The target was a bacterial Rieske domain-containing protein.

Target sequence: MATPTTITGEHSLQRLTAAADRLDGVRRRDLSQGDWVLVTTKNSLYVICALGNDLYQVSGGYFDRKGLSPATTTINGCTWGGTAIKVDIVAGPGLFLEFGNRVLTTRIQNVRVLRAGQSLPH

Starting minibinder sequence: MITAYVKDNILYINYDNQVFERRVKKDKKGKYVPYDDYIFDGMTKEEKEEYYDPFDDDFLEILKKLL

A model of the two together, with the target as the first chain:
Amino acid sequence: MATPTTITGEHSLQRLTAAADRLDGVRRRDLSQGDWVLVTTKNSLYVICALGNDLYQVSGGYFDRKGLSPATTTINGCTWGGTAIKVDIVAGPGLFLEFGNRVLTTRIQNVRVLRAGQSLPH
Amino acid sequence: MITAYVKDNILYINYDNQVFERRVKKDKKGKYVPYDDYIFDGMTKEEKEEYYDPFDDDFLEILKKLL
């Protein structure tokens, strides 16, 4: 039997699940192989390409500074800070992104998705 | 409905059909406590403190019940 929990506080699970339902970010299930996700954080730009099979090619930010770009990595998910990782979110405005190597970005400012085969505007 | 369990030092939480994970470790008494080993990408000291919100009450309460 699950133990009922009174949920209070700014980062309660009730508030986080409600916020997650309204998030304008990019979810893992919405990406296909060849899609690009451009993530602008407070201090960096991360350029992410979905490779399929839950793998991503990443350049920018930490990976540029360490001479690792392009790197193949996983993405563990996003967090609002101080809370558990929401595993189905790849990137969302206002969140921190955690890569599989445990790198945590600064707060995400903007997320742009470029779909494979999608024409760019002029 | 909340369901939760620990496997391989990860606390898995399902709430309202959403899945969360949090890394944990055992303290000196054998009880699970939160554990983070992040590589913070260029965060200032102030940004790191914003990330470590001391009012993460639900995860602490879940950990207490699992102990």

Every structure here was computed, and every effect rests on how a prediction rated the interface, with nothing measured.

## Mutant 1: Q18I+D41M

For Q18I+D41M, the predicted outcome was a loss of affinity relative to the starting design. Binder Q18, on strand 3, had hydrogen-bonded to target T17, D21 and K86. Binder D41, in a loop, had made a salt bridge with target R65 and hydrogen bonds with N43, Y46 and L104. Hydrophobic replacements probably suited these polar sites poorly, but the mutant could not be placed reliably, so its contacts were unknown.

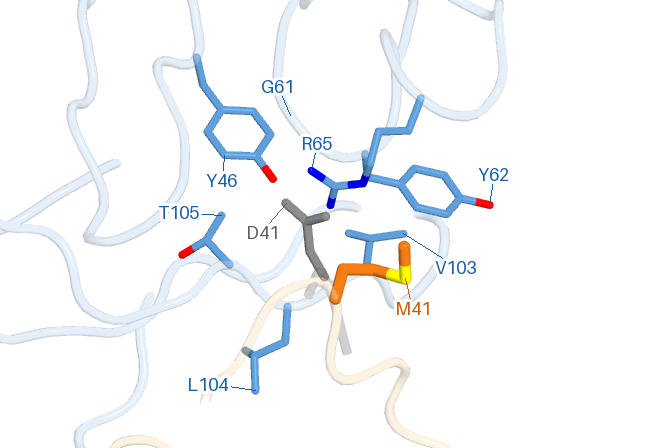
D41M near target Y46, Y62 and R65, with the old side chain gray, the new one orange and target residues blue. Each close-up shows one of several predicted models, with close polar atoms joined by dashes; the text counts only contacts that most of the models share.

## Mutant 2: D41L+Y51N

The interaction between the target and the D41L+Y51N mutant was predicted to suffer. Leucine removed the binder's charge at 41, while asparagine replaced a helix 1 ring that had rested against target T79, G81, F96 and L104. Either loss could have mattered, and again no trustworthy arrangement of the complex emerged.

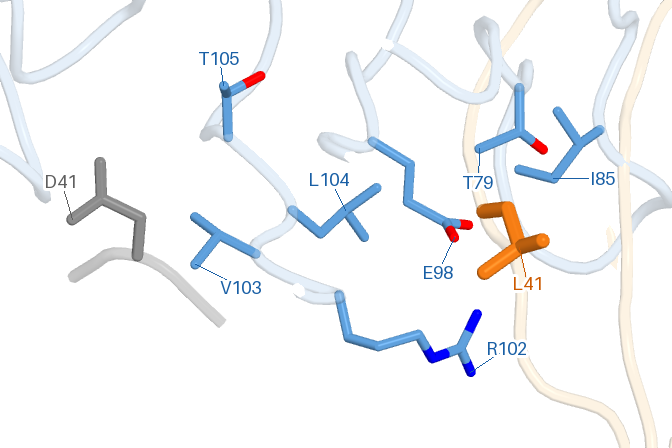
D41L, with the mutant laid onto the earlier design's pose, shown with target R102, V103 and L104.

## Mutant 3: M1A+D53N

According to the structural model, M1A+D53N left binding to the target essentially unaffected. Binder position 1 had no lasting contact with either side chain, and loop position 53 only grazed the target around G81 and G82. Both seemed peripheral, and the starting design remained the current lead.

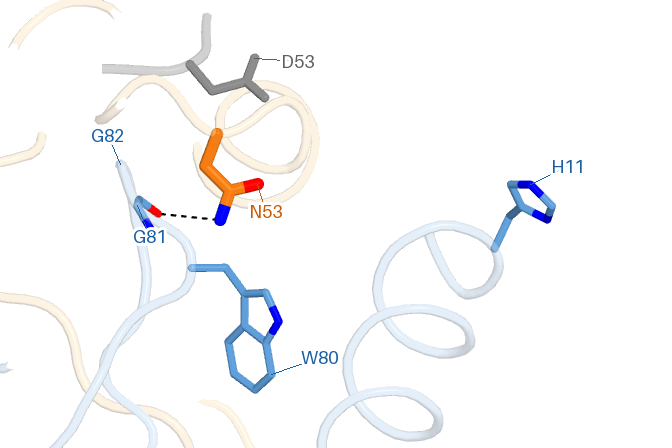
D53N near target H11, G81 and G82.

## Mutant 4: D56L+K65Q

According to the prediction, D56L+K65Q made the binder no better or worse at holding the target. Binder loop residue D56 had leaned on target T83, which leucine only brushed. On helix 2, the new glutamine reached target I7 and T8 and hydrogen-bonded to T8, where lysine had made no stable contact. The effects may have cancelled, or both may have been small.

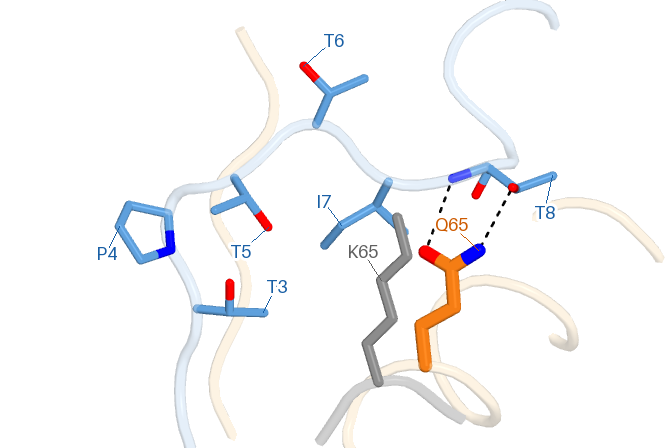
K65Q near target I7 and T8.

## Mutant 5: R23Y+D41W

With R23Y+D41W, the prediction was a loss of affinity. Both changes removed a salt bridge: binder R23, on strand 3, had paired with target E98, and binder D41 with target R65. The model found no convincing placement for the mutant. Notice that this had now happened with methionine, leucine and tryptophan at 41. That suggested a need for aspartate, although each came with a second change.

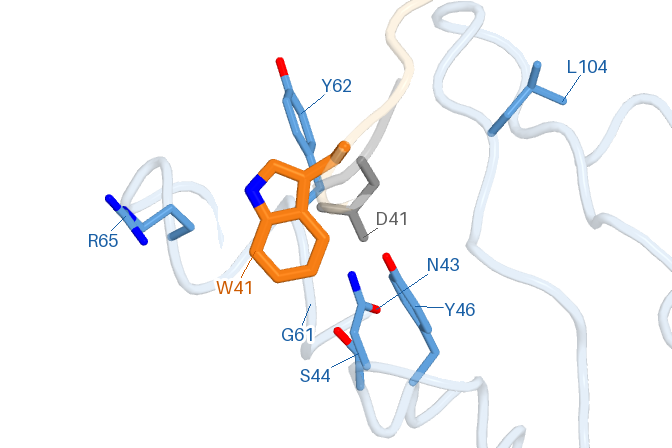
D41W near target N43, Y46, Y62 and R65.

## Mutant 6: Q18H+Y51F

The target's interaction with the Q18H+Y51F mutant was predicted to benefit. Binder H18 kept the hydrogen bonds to target D21 and K86, giving up the one to the T17 backbone. Histidine can both donate and accept, which suits a site between an acid and a lysine. Binder F51, lacking tyrosine's hydroxyl, stayed against target F96 and L104 and added packing against G82. We could not divide the credit, and both changes entered the current lead.

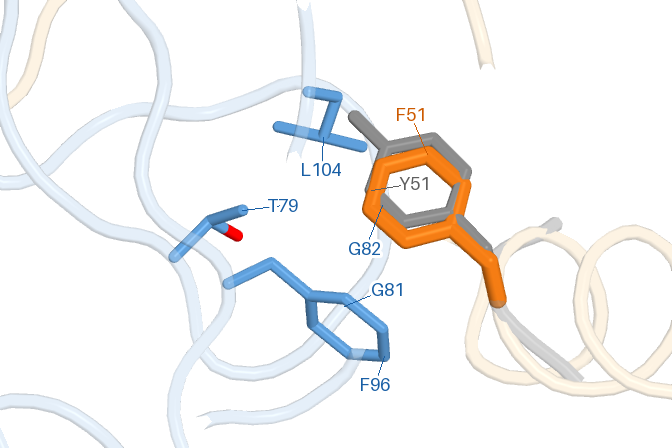
Y51F among target T79, G81, G82, F96 and L104.

## Mutant 7: V19P

According to the structural model, V19P increased binding to the target. On binder strand 3, valine had simply rested against target V87. Proline kept that contact, reached target D88 and gained a backbone hydrogen bond with V87. Proline often disrupts strands because it has no amide hydrogen, but its carbonyl can still accept a bond, and here its ring may have held the backbone in a useful shape. It joined the current lead.

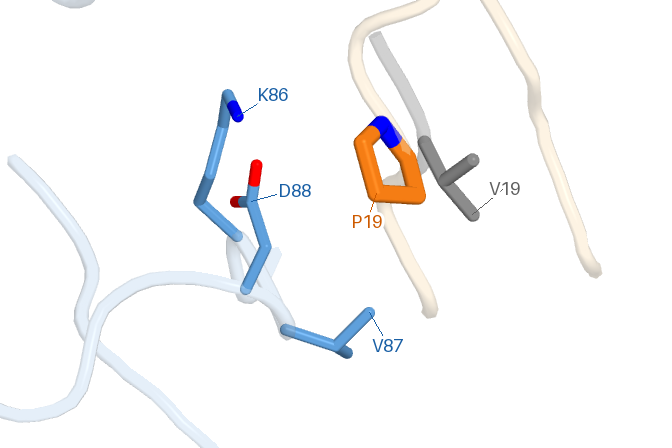
V19P beside target K86, V87 and D88.

## Mutant 8: Y5V

By the prediction, Y5V left the binder about as good at holding the target as the current lead. Neither side chain at this strand 1 position made persistent contact with the target, which probably explained the indifference. Tyrosine stayed.

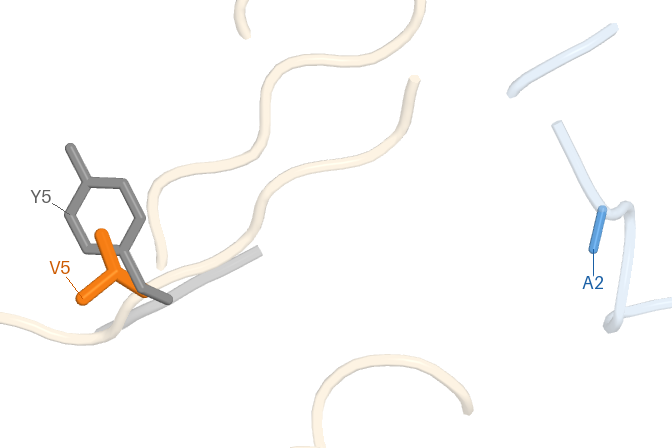
Y5V shown with target A2.

## Mutant 9: K65L

For K65L, the predicted outcome was no real change in affinity. The binder's helix 2 lysine had only skimmed target I7, and leucine found no steady partner. A more hydrophobic side chain apparently offered little with nothing to lie against.

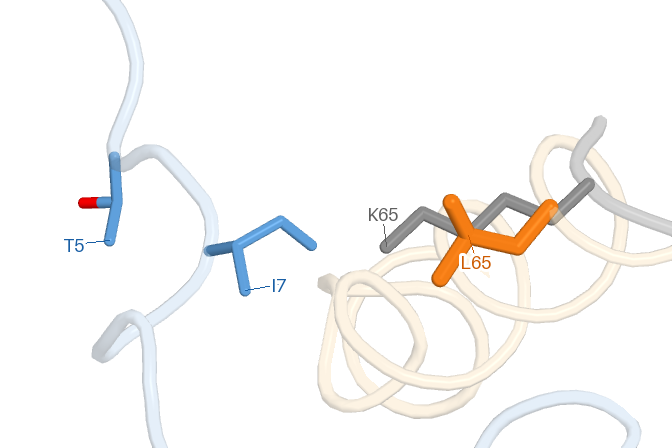
K65L shown with target T5 and I7.

## Mutant 10: F20A

The interaction between the target and the F20A mutant was predicted to suffer badly. From binder strand 3, phenylalanine had packed against target L13, L16, T17 and K86. Alanine made only glancing contacts with target L13, I85 and V87. Because this change came alone, we could pin the loss on it: a methyl group presumably could not fill the largely hydrophobic space that the ring had occupied.

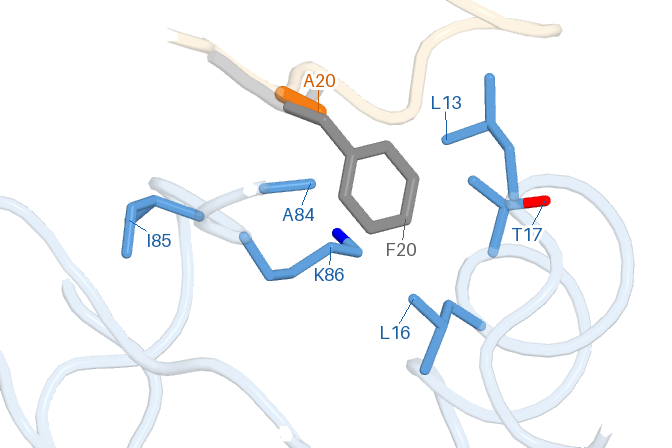
F20A near target L13, L16, T17 and K86.

## Mutant 11: R22K

In the structural model, R22K left binding about where it was. Binder R22, on strand 3, had both touched and hydrogen-bonded to target T83. Lysine kept the contact and the positive charge but lost the bond, suggesting that the bond contributed little. The change was not kept.

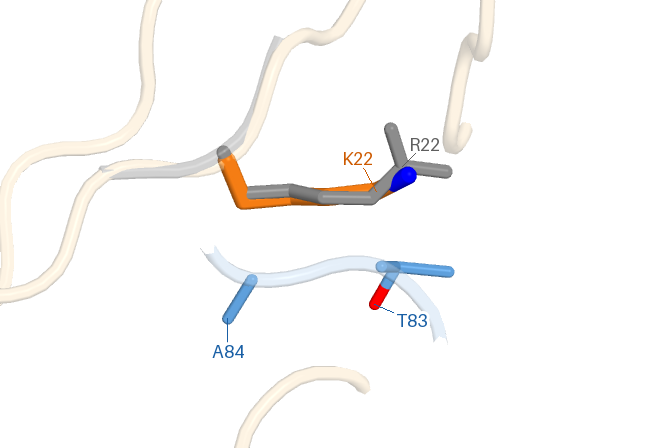
R22K beside target T83 and A84.

## Mutant 12: Y15N+D58Q

According to the prediction, Y15N+D58Q made the binder worse at holding the target. Binder Y15, on strand 2, had covered target L13, Q14 and T17, whereas asparagine offered just a hydrogen bond to T17. Binder D58, on helix 2, had hydrogen-bonded to the backbone of target S12 and L13, whereas glutamine merely lay against S12. Both changes thus withdrew from target L13, a plausible cause of the loss.

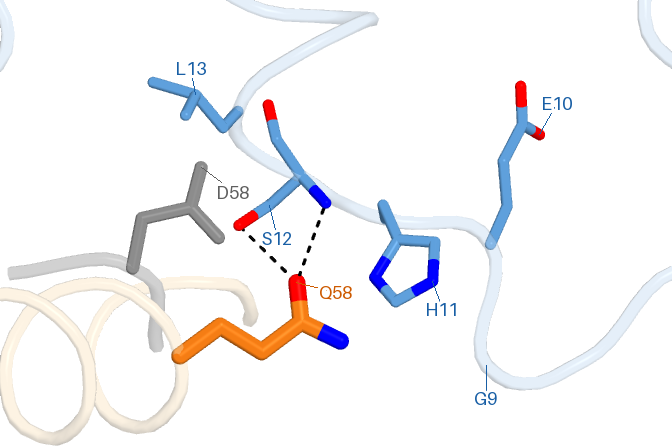
D58Q near target H11, S12 and L13.

## Mutant 13: R22M+P54I

For R22M+P54I, the predicted outcome was a gain of affinity. Binder M22 traded arginine's hydrogen bond for packing across target T83 and A84, whose methyl groups suit a nonpolar neighbor. In a binder loop, I54 reached target G81, where proline had made no lasting contact. Binder P34 and D56 also settled against target T83 and G82, respectively. Both changes passed into the current lead.

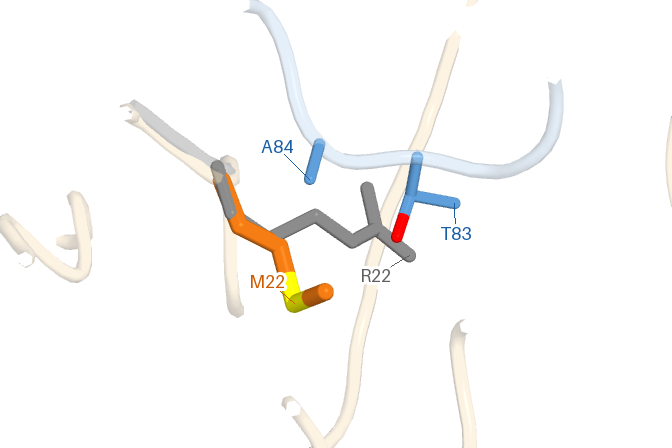
R22M beside target T83 and A84.

## Mutant 14: M22R

The target's interaction with the M22R mutant was predicted to suffer greatly. This restored the binder's arginine while keeping I54, so it showed that methionine mattered in this setting. Arginine still lay against target T83 and A84, although binder P34 and D56 each lost a contact with T83. A charge may have been unwelcome there, but the contacts did not fully explain so large a drop.

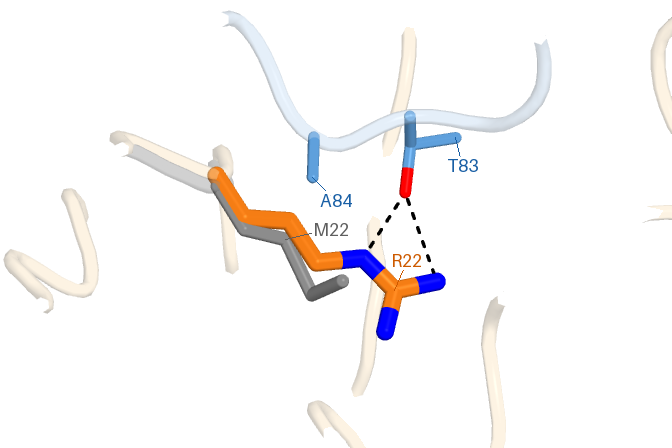
M22R beside target T83 and A84.

## Mutant 15: H18N+F51Y

According to the structural model, H18N+F51Y sharply decreased binding to the target. Binder N18 kept a hydrogen bond to target K86 but lost the one to D21, perhaps for lack of reach. Binder Y51 retained the ring's contacts and even added a hydrogen bond to the backbone of target G82. The lost bond and the restored hydroxyl were both suspects, and this pair could not separate them.

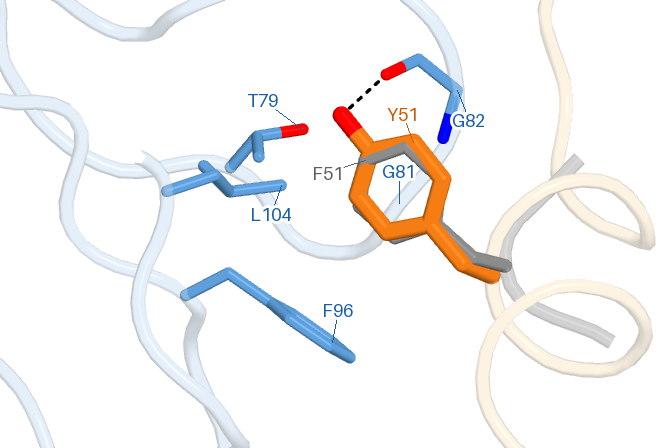
F51Y among target T79, G81, G82, F96 and L104.

## Mutant 16: F55K

According to the prediction, F55K made the binder better at holding the target. The phenylalanine in this binder loop had lain against target L16 and W80, while lysine only brushed E10 and S12. Elsewhere, binder I13 gained contact with target L13 and binder E47 with target K42, but binder D56 lost its hydrogen bonds to target T83. Attraction to target E10 or a small repositioning might have helped, though the contacts gave no clear explanation. K55 became part of the current lead.

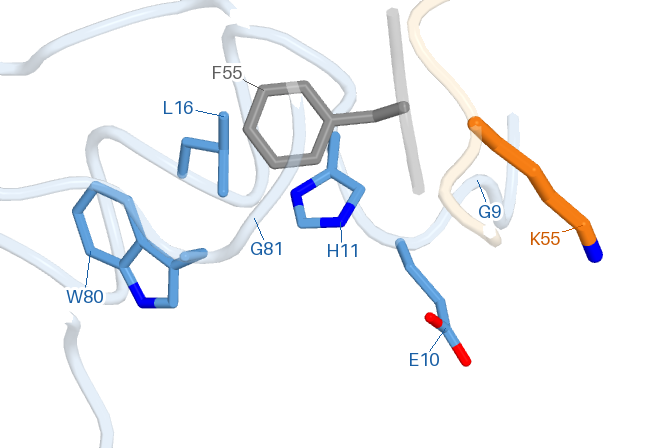
F55K near target E10, L16 and W80.

## Mutant 17: H18M+R23K

With H18M+R23K, the prediction was a large loss of affinity. Binder M18 still touched target T17 but lost the hydrogen bonds to D21 and K86. Binder K23 lost the salt bridge to target E98 while remaining near the like charge of target R102. Keeping a positive charge had not preserved arginine's pairing, and either change could have driven the loss.

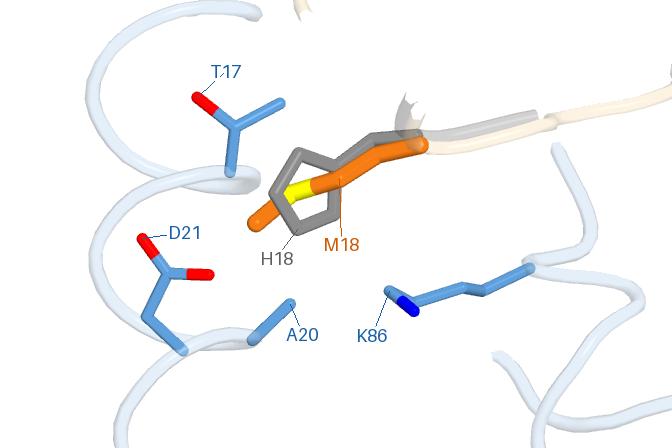
H18M near target T17, D21 and K86.

## Mutant 18: G42L

The interaction between the target and the G42L mutant was predicted to be largely unaffected. Glycine in this binder loop had hardly met the target, whereas leucine rested on target N43 and R65. Next door, however, binder D41 lost its backbone hydrogen bond to N43, possibly offsetting the added packing. Glycine stayed.

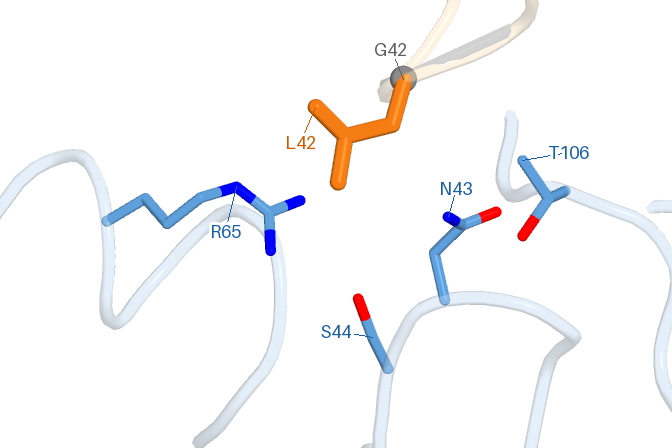
G42L near target N43, R65 and T106.

## Mutant 19: D58S+F59Y

In the structural model, D58S+F59Y decreased binding to the target. On binder helix 2, serine gave up aspartate's packing and hydrogen bond with target L13, and only grazed S12. Binder Y59 stayed against target L13 and A84 but lost L16. The shorter side chain at 58, a hydroxyl in hydrophobic surroundings at 59, or both could have been responsible.

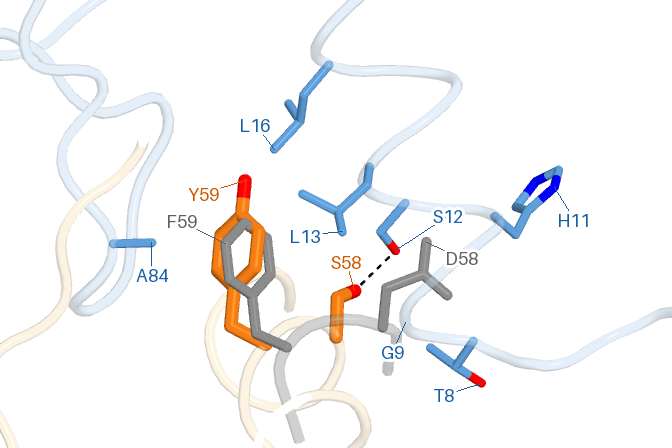
D58S+F59Y near target S12, L13, L16 and A84.

## What the predictions favored

The best design overall was mutant 16, carrying Q18H+V19P+R22M+Y51F+P54I+F55K. It was predicted to bind far better than the starting design, with a confidently modelled interface.

Final sequence: MITAYVKDNILYINYDNHPFEMRVKKDKKGKYVPYDDYIFDGMTKEEKEEFYDIKDDDFLEILKKLL

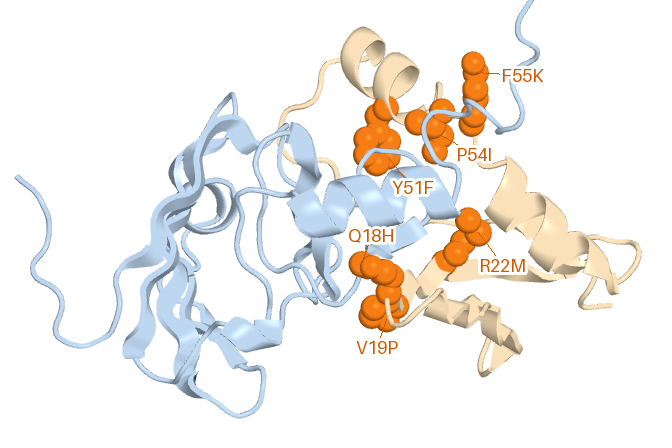
The whole final complex, with the target pale blue, the binder pale orange and side chains that differ from the start as orange spheres.

So what did this target want? Around target L13 and L16, the predictions favored bulky hydrophobic cover, most clearly from binder F20. Binder Y15 and F59 shared that surface, with D58 bonding to its backbone, though these were tested only in pairs.

Along binder strand 3, they favored proline at 19 against target V87, and methionine over arginine at 22 against target T83 and A84. Paired changes also pointed to histidine at 18, bridging target D21 and K86, and arginine at 23, facing target E98.

Around target L104, the preferred design kept binder D41 for its polar contacts with target Y46 and R65, and an aromatic ring, binder F51, against target F96. Binder F51 and I54 each arrived with another change, so their own contributions remained uncertain. Lysine was favored over phenylalanine at binder position 55, for unclear reasons.

The predictions argued against shrinking binder F20, returning arginine to 22, or withdrawing from target L13. With less certainty, they also argued against hydrophobic replacements at binder positions 18, 23 and 41, where the target offered charged partners.